Interviewer: What is the target, and where does the binder sit on it?

Designer: It is the thioredoxin domain of HCF164, a thioredoxin-like protein from the chloroplasts of rice (Oryza sativa subsp. japonica). The site takes in an exposed strand, neighboring loops and a helix, which a 70-residue minibinder meets mainly with its fourth strand and its helix. All structures and binding effects here are computed, not measured.

Interviewer: The target sequence is: SSASQDAGNPTFPNKDLSRRIALASTIGAVGLFAYQRLDFGGVSLKDLAANATPYEEALSNGKPTVVEFYADWCEVCRELAPDVYKVEQQYKDRVNFVMLNVDNTKWEQELDEFGVEGIPHFAFLDKEGNEEGNVVGRLPKQYFLDNVVALAS

The starting binder is: MDFVKNKGKGKELIARHIIENDEATFEIDVFRKKDGSFAAYVYNKDEEEYTLKAQFKSLEEVERFVRSFQ

This is the structural model for those sequences.
């Protein structure tokens, strides 16, 4: 057989042709699968927070913004961090992702202004800084993505 | 923090959805607020606790939110 076996899409064995077409789809799906599994590397809440856009920069750069209020002790916040990171990597050029630690007294005014009553609390701001909506608690990952897509449009 | 403290206070209940999925059975109560915006509260019936509160400016956003549980 040919060098095309090494290219990952051998085309001629019996049902293996169907598997090879599925392998081309699977190679694409493996890429998507690997992308969906980026949290294997141990993306933590602290890693996510360290990569976030500073709040003051987000207020002034003309991009819509997702603000997450969190704490280091928040188990739900840690649970969501890989999914938040996946979305951030996909949309960081169009949407600011900001993280404000509720234990940091610097943000007391923002806690009051955003009406933070629990964590994680996500506020979705348009490019003018107007709040379009918010959610508190165990947010489904698909809903988070859908809101970010809406902001980026 | 207790995001359910004032559930329903000063608001009109406009919809209730019961949604069963692989994780649990959820009750989603949707309220219209006096300013015309909306709040939704998600109750996990299996765990007997509220897990999520969301607030929206439009009914379209509420519908998107509800669909995300299906």
């Amino acid at each position: 057989s040919s060098a095309s076996q090494d290219a990952g899409n051998p085309t001629f064995p019996n049902k293996d042709l169907s598997r090879r077409i599925a392998l081309a789809s699977t190679i694409g799906a493996v890429g998507l699968f690997a992308y969906q599994r980026l949290d294997f590397g141990g993306v933590s809440l602290k890693d996510l927070a360290a990569n976030a856009t500073p709040y003051e920069e987000a207020l002034s750069n003309g991009k819509p913004t997702v603000v997450e209020f969190y704490a280091d002790w928040c188990e739900v916040c840690r649970e969501l961090a890989p999914d938040v990171y996946k979305v951030e990597q996909q949309y960081k050029d169009r949407v600011n992702f900001v993280m404000l630690n509720v234990d940091n007294t610097k943000w007391e005014q923002e806690l009051d202004e955003f009406g933070v009553e629990g964590i994680p609390h996500f506020a979705f701001l348009d490019k003018e800084g107007n709040e379009e909506g918010n959610v508190v608690g165990r947010l489904p990952k698909q809903y988070f993505l859908d809101n970010v897509v809406a902001l980026a449009s | 923090m207790d995001f359910v403290k004032n559930k329903g206070k000063g608001k009109e209940l406009i919809a209730r959805h019961i949604i069963e999925n692989d994780e649990a059975t959820f009750e989603i109560d949707v309220f219209r607020k006096k300013d015309g915006s909306f709040a939704a509260y998600v109750y996990n019936k299996d765990e007997e606790e509220y897990t999520l509160k969301a607030q929206f400016k439009s009914l379209e956003e509420v519908e998107r939110f509800v669909r995300s549980f299906q």

How do they fit together?

Designer: Binder Thr51, Lys53 and Gln55 form backbone hydrogen bonds with target Arg138, Val136 and Asn134, respectively, and Lys53 makes a salt bridge with target Glu117. The binder's helix lies against target Pro140 and Tyr143. Each round's swaps are made in the best design so far, the parent sequence, and judged against it.

Interviewer: What does Phe3→Val do, in the binder's N-terminal loop?

Designer: Predicted affinity falls. Phe3 rests against target Val136, and the shorter valine may not reach it, but the variant cannot be placed reliably enough to tell.

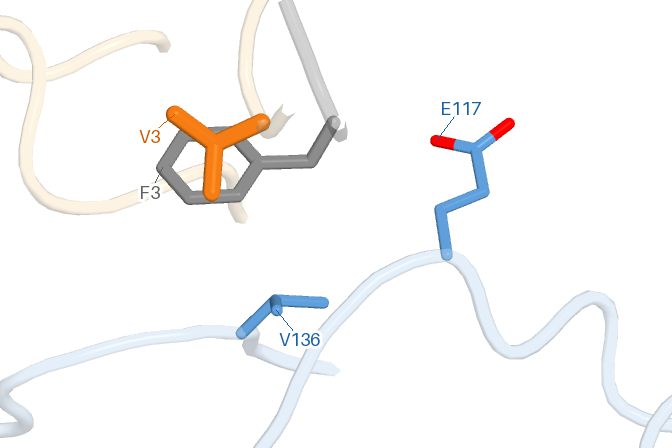
Phe3→Val laid onto the earlier pose, with the old side chain gray, the new one orange, and target Glu117 and Val136 blue. These views use one predicted model apiece and draw its polar contacts as dashes; the text counts only contacts that most of the models share.

Interviewer: And Val30→Ile, in the second strand?

Designer: That is a poorer predicted binder. Val30 has no lasting contact with the target and the variant's pose is uncertain, so the contacts offer no explanation.

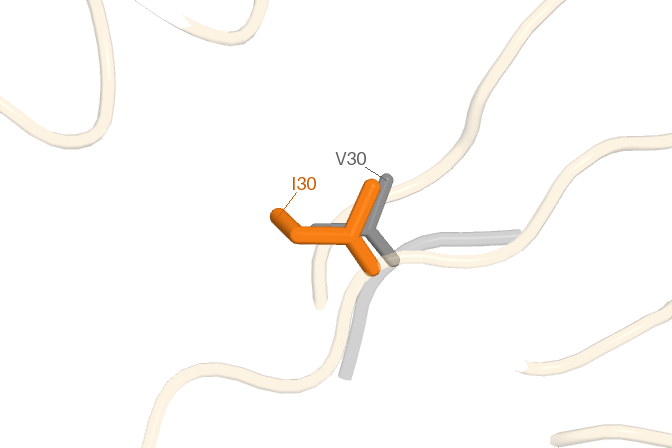
Val30→Ile, with no target residue near enough to draw.

Interviewer: What about Phe69→Tyr, at the end of the helix?

Designer: It is predicted to boost binding, and it enters the parent sequence. Either ring lies against target Pro140, a common pairing for aromatics and proline. The pose shifts, and binder Leu52 loses contact with target Gly137. The hydroxyl may suit a partly exposed position, though it shows no new hydrogen bond to the target.

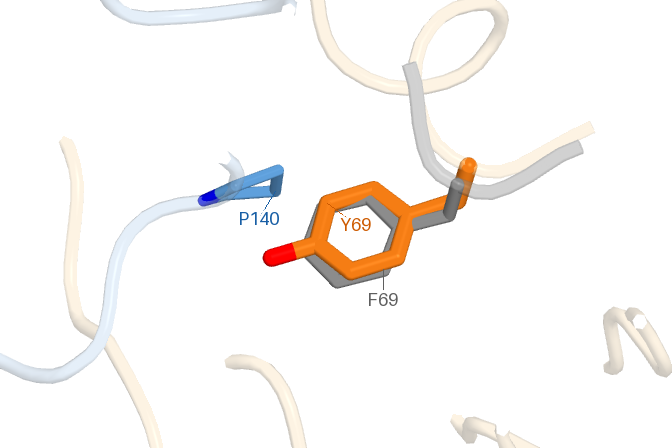
Phe69→Tyr beside target Pro140.

Interviewer: How does Glu61→Met fare, earlier in that helix?

Designer: Predicted affinity rises, and the swap is kept. Glu61 has no stable partner in the parent sequence, while methionine grazes target Glu132 and Asn147 in a shifted pose. In the starting design Glu61 lies near Glu132, so relief of charge repulsion is a plausible reason.

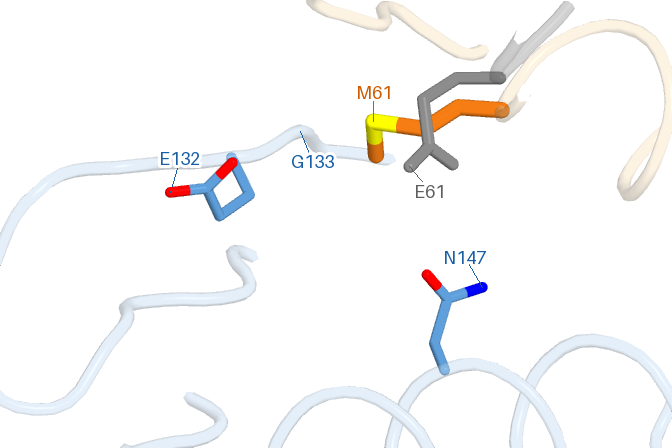
Glu61→Met with target Glu132, Gly133 and Asn147.

Interviewer: What happens with Gln55→Ala, in the fourth strand?

Designer: It is computed to be unfavorable, so glutamine stays. The backbone bond to target Asn134 survives, but the side chain's hydrogen bond and packing with that residue disappear. New contacts from binder Leu52 to target Val135 and binder Arg64 to target Asp146 apparently do not compensate.

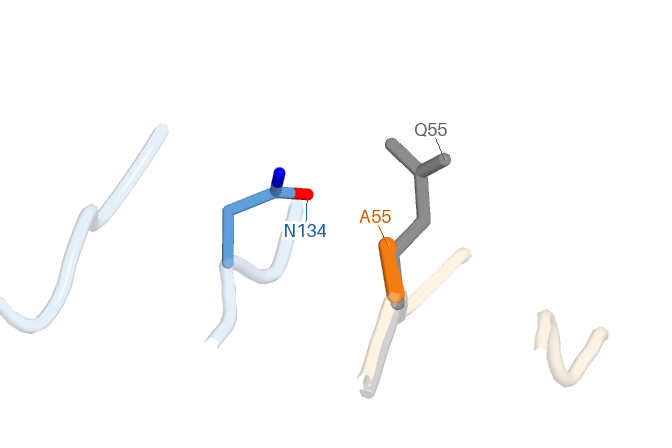
Gln55→Ala opposite target Asn134.

Interviewer: And Glu49→Gln + Leu52→Ala, in the same strand?

Designer: This is a far better predicted binder and becomes the parent sequence. Position 49 has no steady contact either way. Leu52 presses on target Arg138 and Leu139, whereas alanine only skims Val136 through Arg138. Binder Phe56 gains contact with target Phe124, Glu132 and Gly133, while binder residues 53 to 55 lose some packing. A smaller side chain may let the strand settle differently, and shedding a negative charge may help, but neither swap is tested alone.

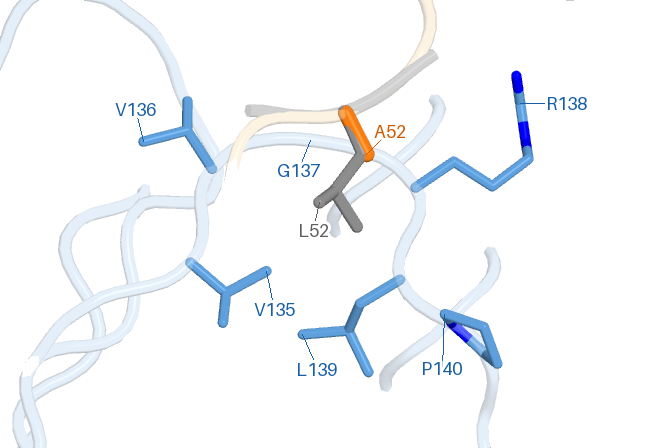
Leu52→Ala along target Val135 through Pro140.

Interviewer: What comes of Phe3→Lys?

Designer: Predicted affinity falls sharply. The ring now lies against target Glu117 and Val136, while lysine keeps just a glancing contact with Glu117. An opposite charge seems a poor substitute for covering the nonpolar valine.

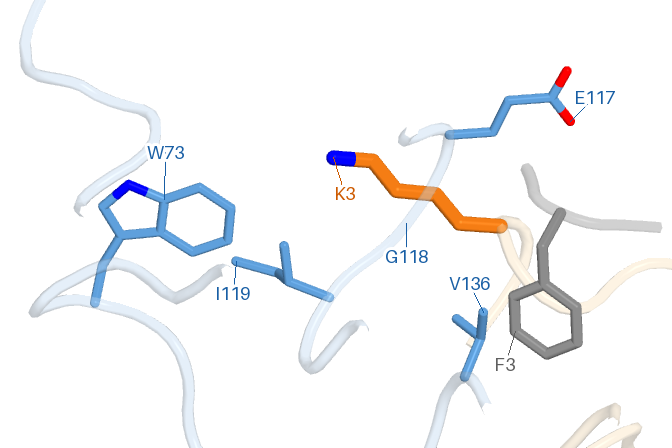
Phe3→Lys among target Trp73, Glu117, Ile119 and Val136.

Interviewer: And its neighbor, Val4→His?

Designer: Predicted binding is about the same, and the parent sequence stands. Neither residue engages the target consistently, and the loss of contact between binder Phe65 and target Val135 has no evident cost.

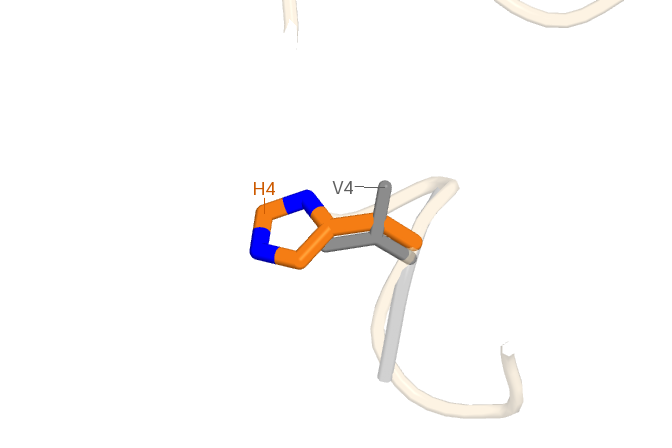
Val4→His, with no target residue within drawing range.

Interviewer: What does Gln55→Thr do?

Designer: Predicted affinity hardly moves, so glutamine remains. Threonine keeps the backbone bond to target Asn134 and loses the side-chain one. That bond therefore looks dispensable here, and its loss may not fully explain the alanine result. Threonine favors strands more than alanine does, which could matter, although the two rounds have different parent sequences.

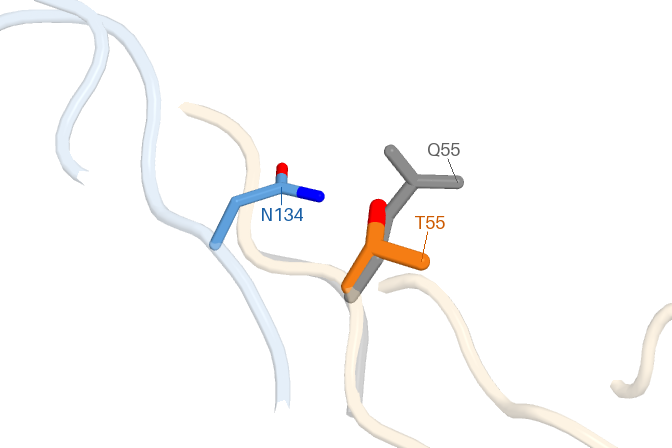
Gln55→Thr opposite target Asn134.

Interviewer: How about Ala40→Leu + Phe56→Leu, in the third and fourth strands?

Designer: Together they are computed to be roughly neutral and are not kept. Position 40 stays off the interface. Phe56 contacts target Phe124, Glu132, Gly133, Val135, Tyr143 and Asn147, a patch that leucine only brushes. Binder residues 53 to 55 regain packing, but other contacts go, including binder Phe3 with target Val136, so gains and losses may cancel.

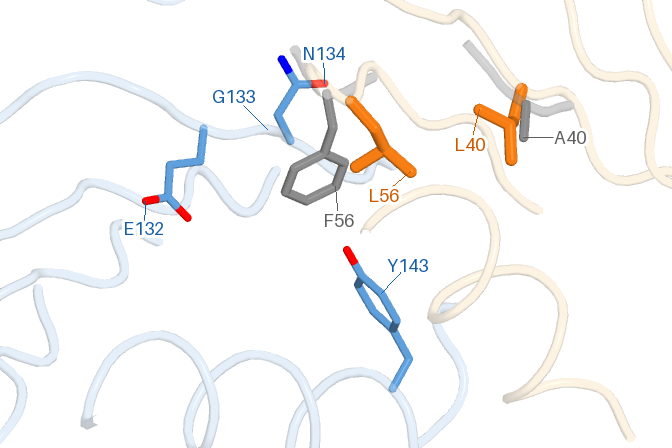
Ala40→Leu + Phe56→Leu, with the old binder laid onto the new pose and target Glu132, Gly133, Asn134 and Tyr143 drawn.

Interviewer: What about Asn6→Lys, in the N-terminal loop?

Designer: It is predicted to diminish binding. Lysine turns a faint contact with target Glu117 into a salt bridge, while the hydrogen bond from binder Met61's backbone to target Tyr143 is lost. Exposed salt bridges often add little, and Glu117 already has binder Lys53 as a partner, but the cause of the drop is unclear.

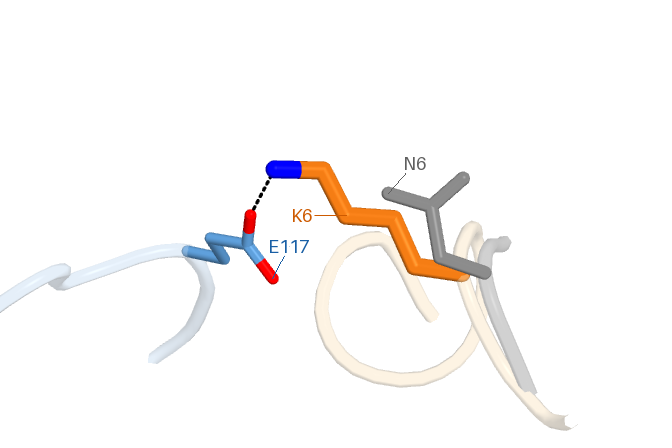
Asn6→Lys beside target Glu117.

Interviewer: And Phe3→Asp + Phe56→Val?

Designer: The pair gives a poorer predicted binder. Aspartate gives up the ring's contacts with target Glu117 and Val136, and valine only lightly meets target Glu132, Gly133 and Tyr143. The pose shifts, bringing binder Lys57 and Met61 against Glu132. The other swaps at position 3 cast suspicion on the loss of Phe3, but this round cannot divide the blame.

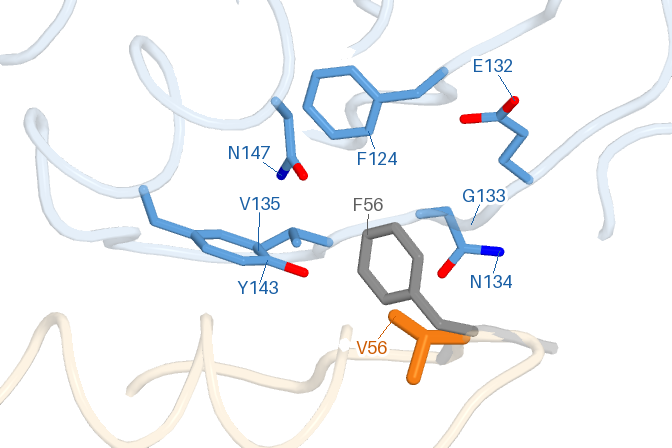
Phe56→Val with target Phe124, Glu132 through Val135, Tyr143 and Asn147.

Interviewer: What does Phe56→Ala do by itself?

Designer: It is computed to be favorable and joins the parent sequence. Alanine trades the ring's broad contact for a light touch on target Glu132 and Gly133. Meanwhile binder Lys53, Gln55 and Met61 settle against target Val136, Asn134 and Glu132, respectively. Removing bulk may let these neighbors fit more closely. Leucine and valine are also smaller than phenylalanine, but their companion swaps obscure their effects.

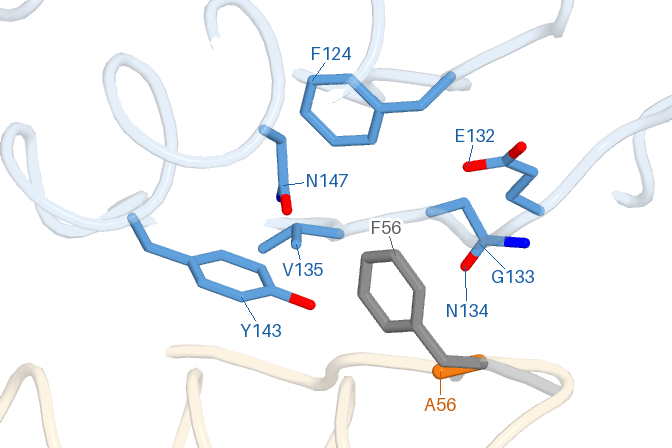
Phe56→Ala with target Phe124, Glu132 through Val135, Tyr143 and Asn147.

Interviewer: How does Arg64→Ala fare, in the helix?

Designer: Predicted binding is essentially unchanged, and arginine stays. Both residues touch target Tyr143, but only arginine hydrogen-bonds to target Asn147, which suggests that bond contributes little.

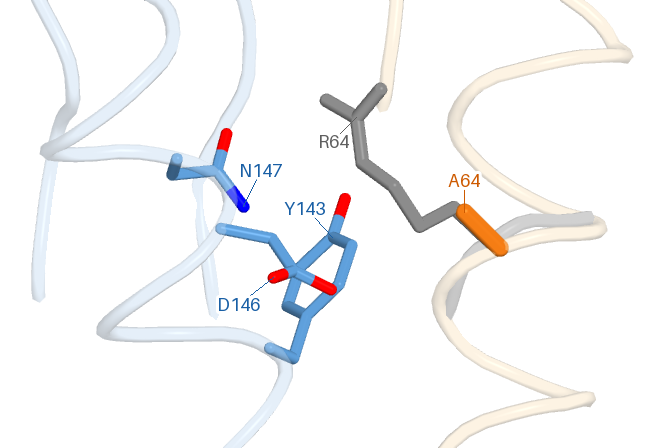
Arg64→Ala near target Tyr143, Asp146 and Asn147.

Interviewer: And Thr51→Gly + Phe65→Thr, spanning strand and helix?

Designer: Predicted affinity falls. Glycine preserves the backbone bond to target Arg138, while threonine at 65 keeps target Tyr143 but loses Pro140. The pose shifts, and packing moves from binder Lys53 and Gln55 to Ala54. A more flexible strand, the missing ring or both could be responsible.

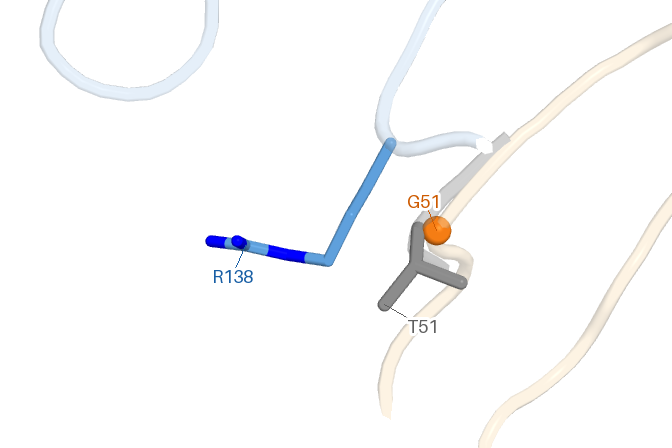
Thr51→Gly opposite target Arg138.

Interviewer: What happens with Met61→Gly?

Designer: It is computed to be about neutral, so methionine is retained. Met61 lies against target Glu132, Gly133 and Tyr143, with a backbone hydrogen bond to the tyrosine, while glycine scarcely reaches Tyr143. Binder Phe65 also exchanges target Pro140 for Val135. Methionine's contacts appear to be optional.

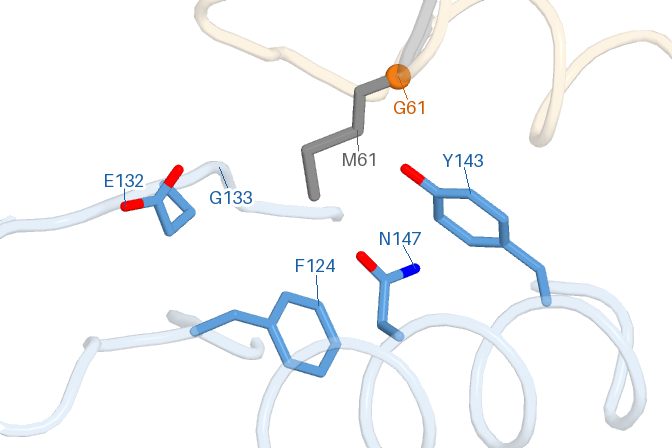
Met61→Gly with target Phe124, Glu132, Gly133, Tyr143 and Asn147.

Interviewer: And Lys57→Arg, in the loop before the helix?

Designer: Predicted affinity holds level, leaving the parent sequence as it is. Both positively charged residues lie against target Glu132 and make the same backbone bond with it.

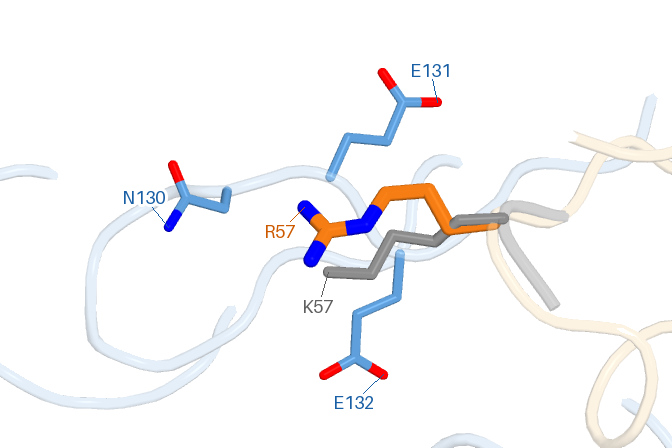
Lys57→Arg beside target Asn130, Glu131 and Glu132.

Interviewer: What does Met61→Glu do?

Designer: It makes a far poorer predicted binder. Glutamate touches and hydrogen-bonds to target Tyr143, but loses Glu132 and Gly133. Binder Lys57 loses its backbone bond to Glu132, and binder Lys53 and Arg64 lose packing. Since glycine is tolerated here, the likely trouble is negative charge near target Glu132, which also fits the earlier Glu61→Met round.

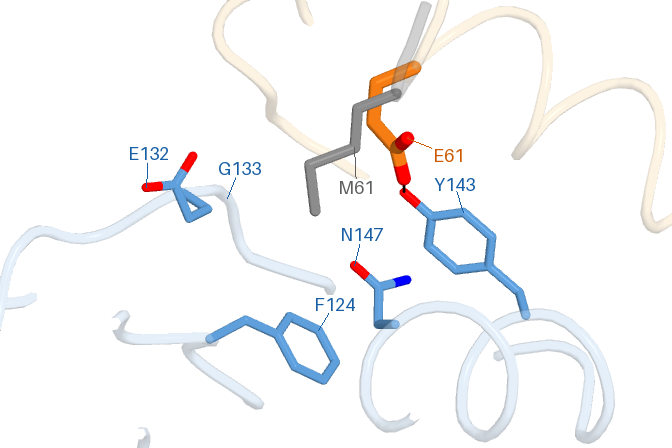
Met61→Glu with target Phe124, Glu132, Gly133, Tyr143 and Asn147.

Interviewer: Which design ranks highest overall?

Designer: The one carrying Glu49→Gln + Leu52→Ala + Phe56→Ala + Glu61→Met + Phe69→Tyr. It is a far better predicted binder than the start, with a confidently modelled interface.

Its sequence is: MDFVKNKGKGKELIARHIIENDEATFEIDVFRKKDGSFAAYVYNKDEEQYTAKAQAKSLEMVERFVRSYQ

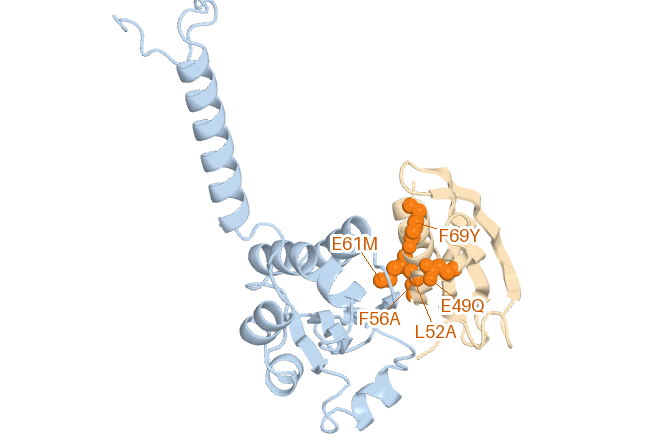
The whole final complex, with the target pale blue, the binder pale orange and side chains that differ from the start as orange spheres.

Interviewer: So what does this target want from a binder?

Designer: The predictions favor backbone pairing from binder positions 51, 53, 55 and 57 to target Arg138, Val136, Asn134 and Glu132, with Lys53 bridging to target Glu117. Glutamine or threonine suits 55, and lysine or arginine suits 57. Between them, small side chains are favored: alanine at 56, and alanine at 52 together with glutamine at 49.

Around that strand, they favor aromatic rings: binder Phe3 over target Val136, Tyr69 on target Pro140, and possibly Phe65 against target Pro140 and Tyr143. Binder position 61 accepts methionine or glycine, and 64 arginine or alanine.

They argue most strongly against glutamate at 61 and against replacing Phe3, especially with lysine. Lysine at 6, isoleucine at 30, alanine at 55 and the combination of glycine at 51 with threonine at 65 are also disfavored. On this surface, a well-seated strand with aromatic cover and no charge clash appears to matter more to predicted affinity than extra side-chain hydrogen bonds or salt bridges.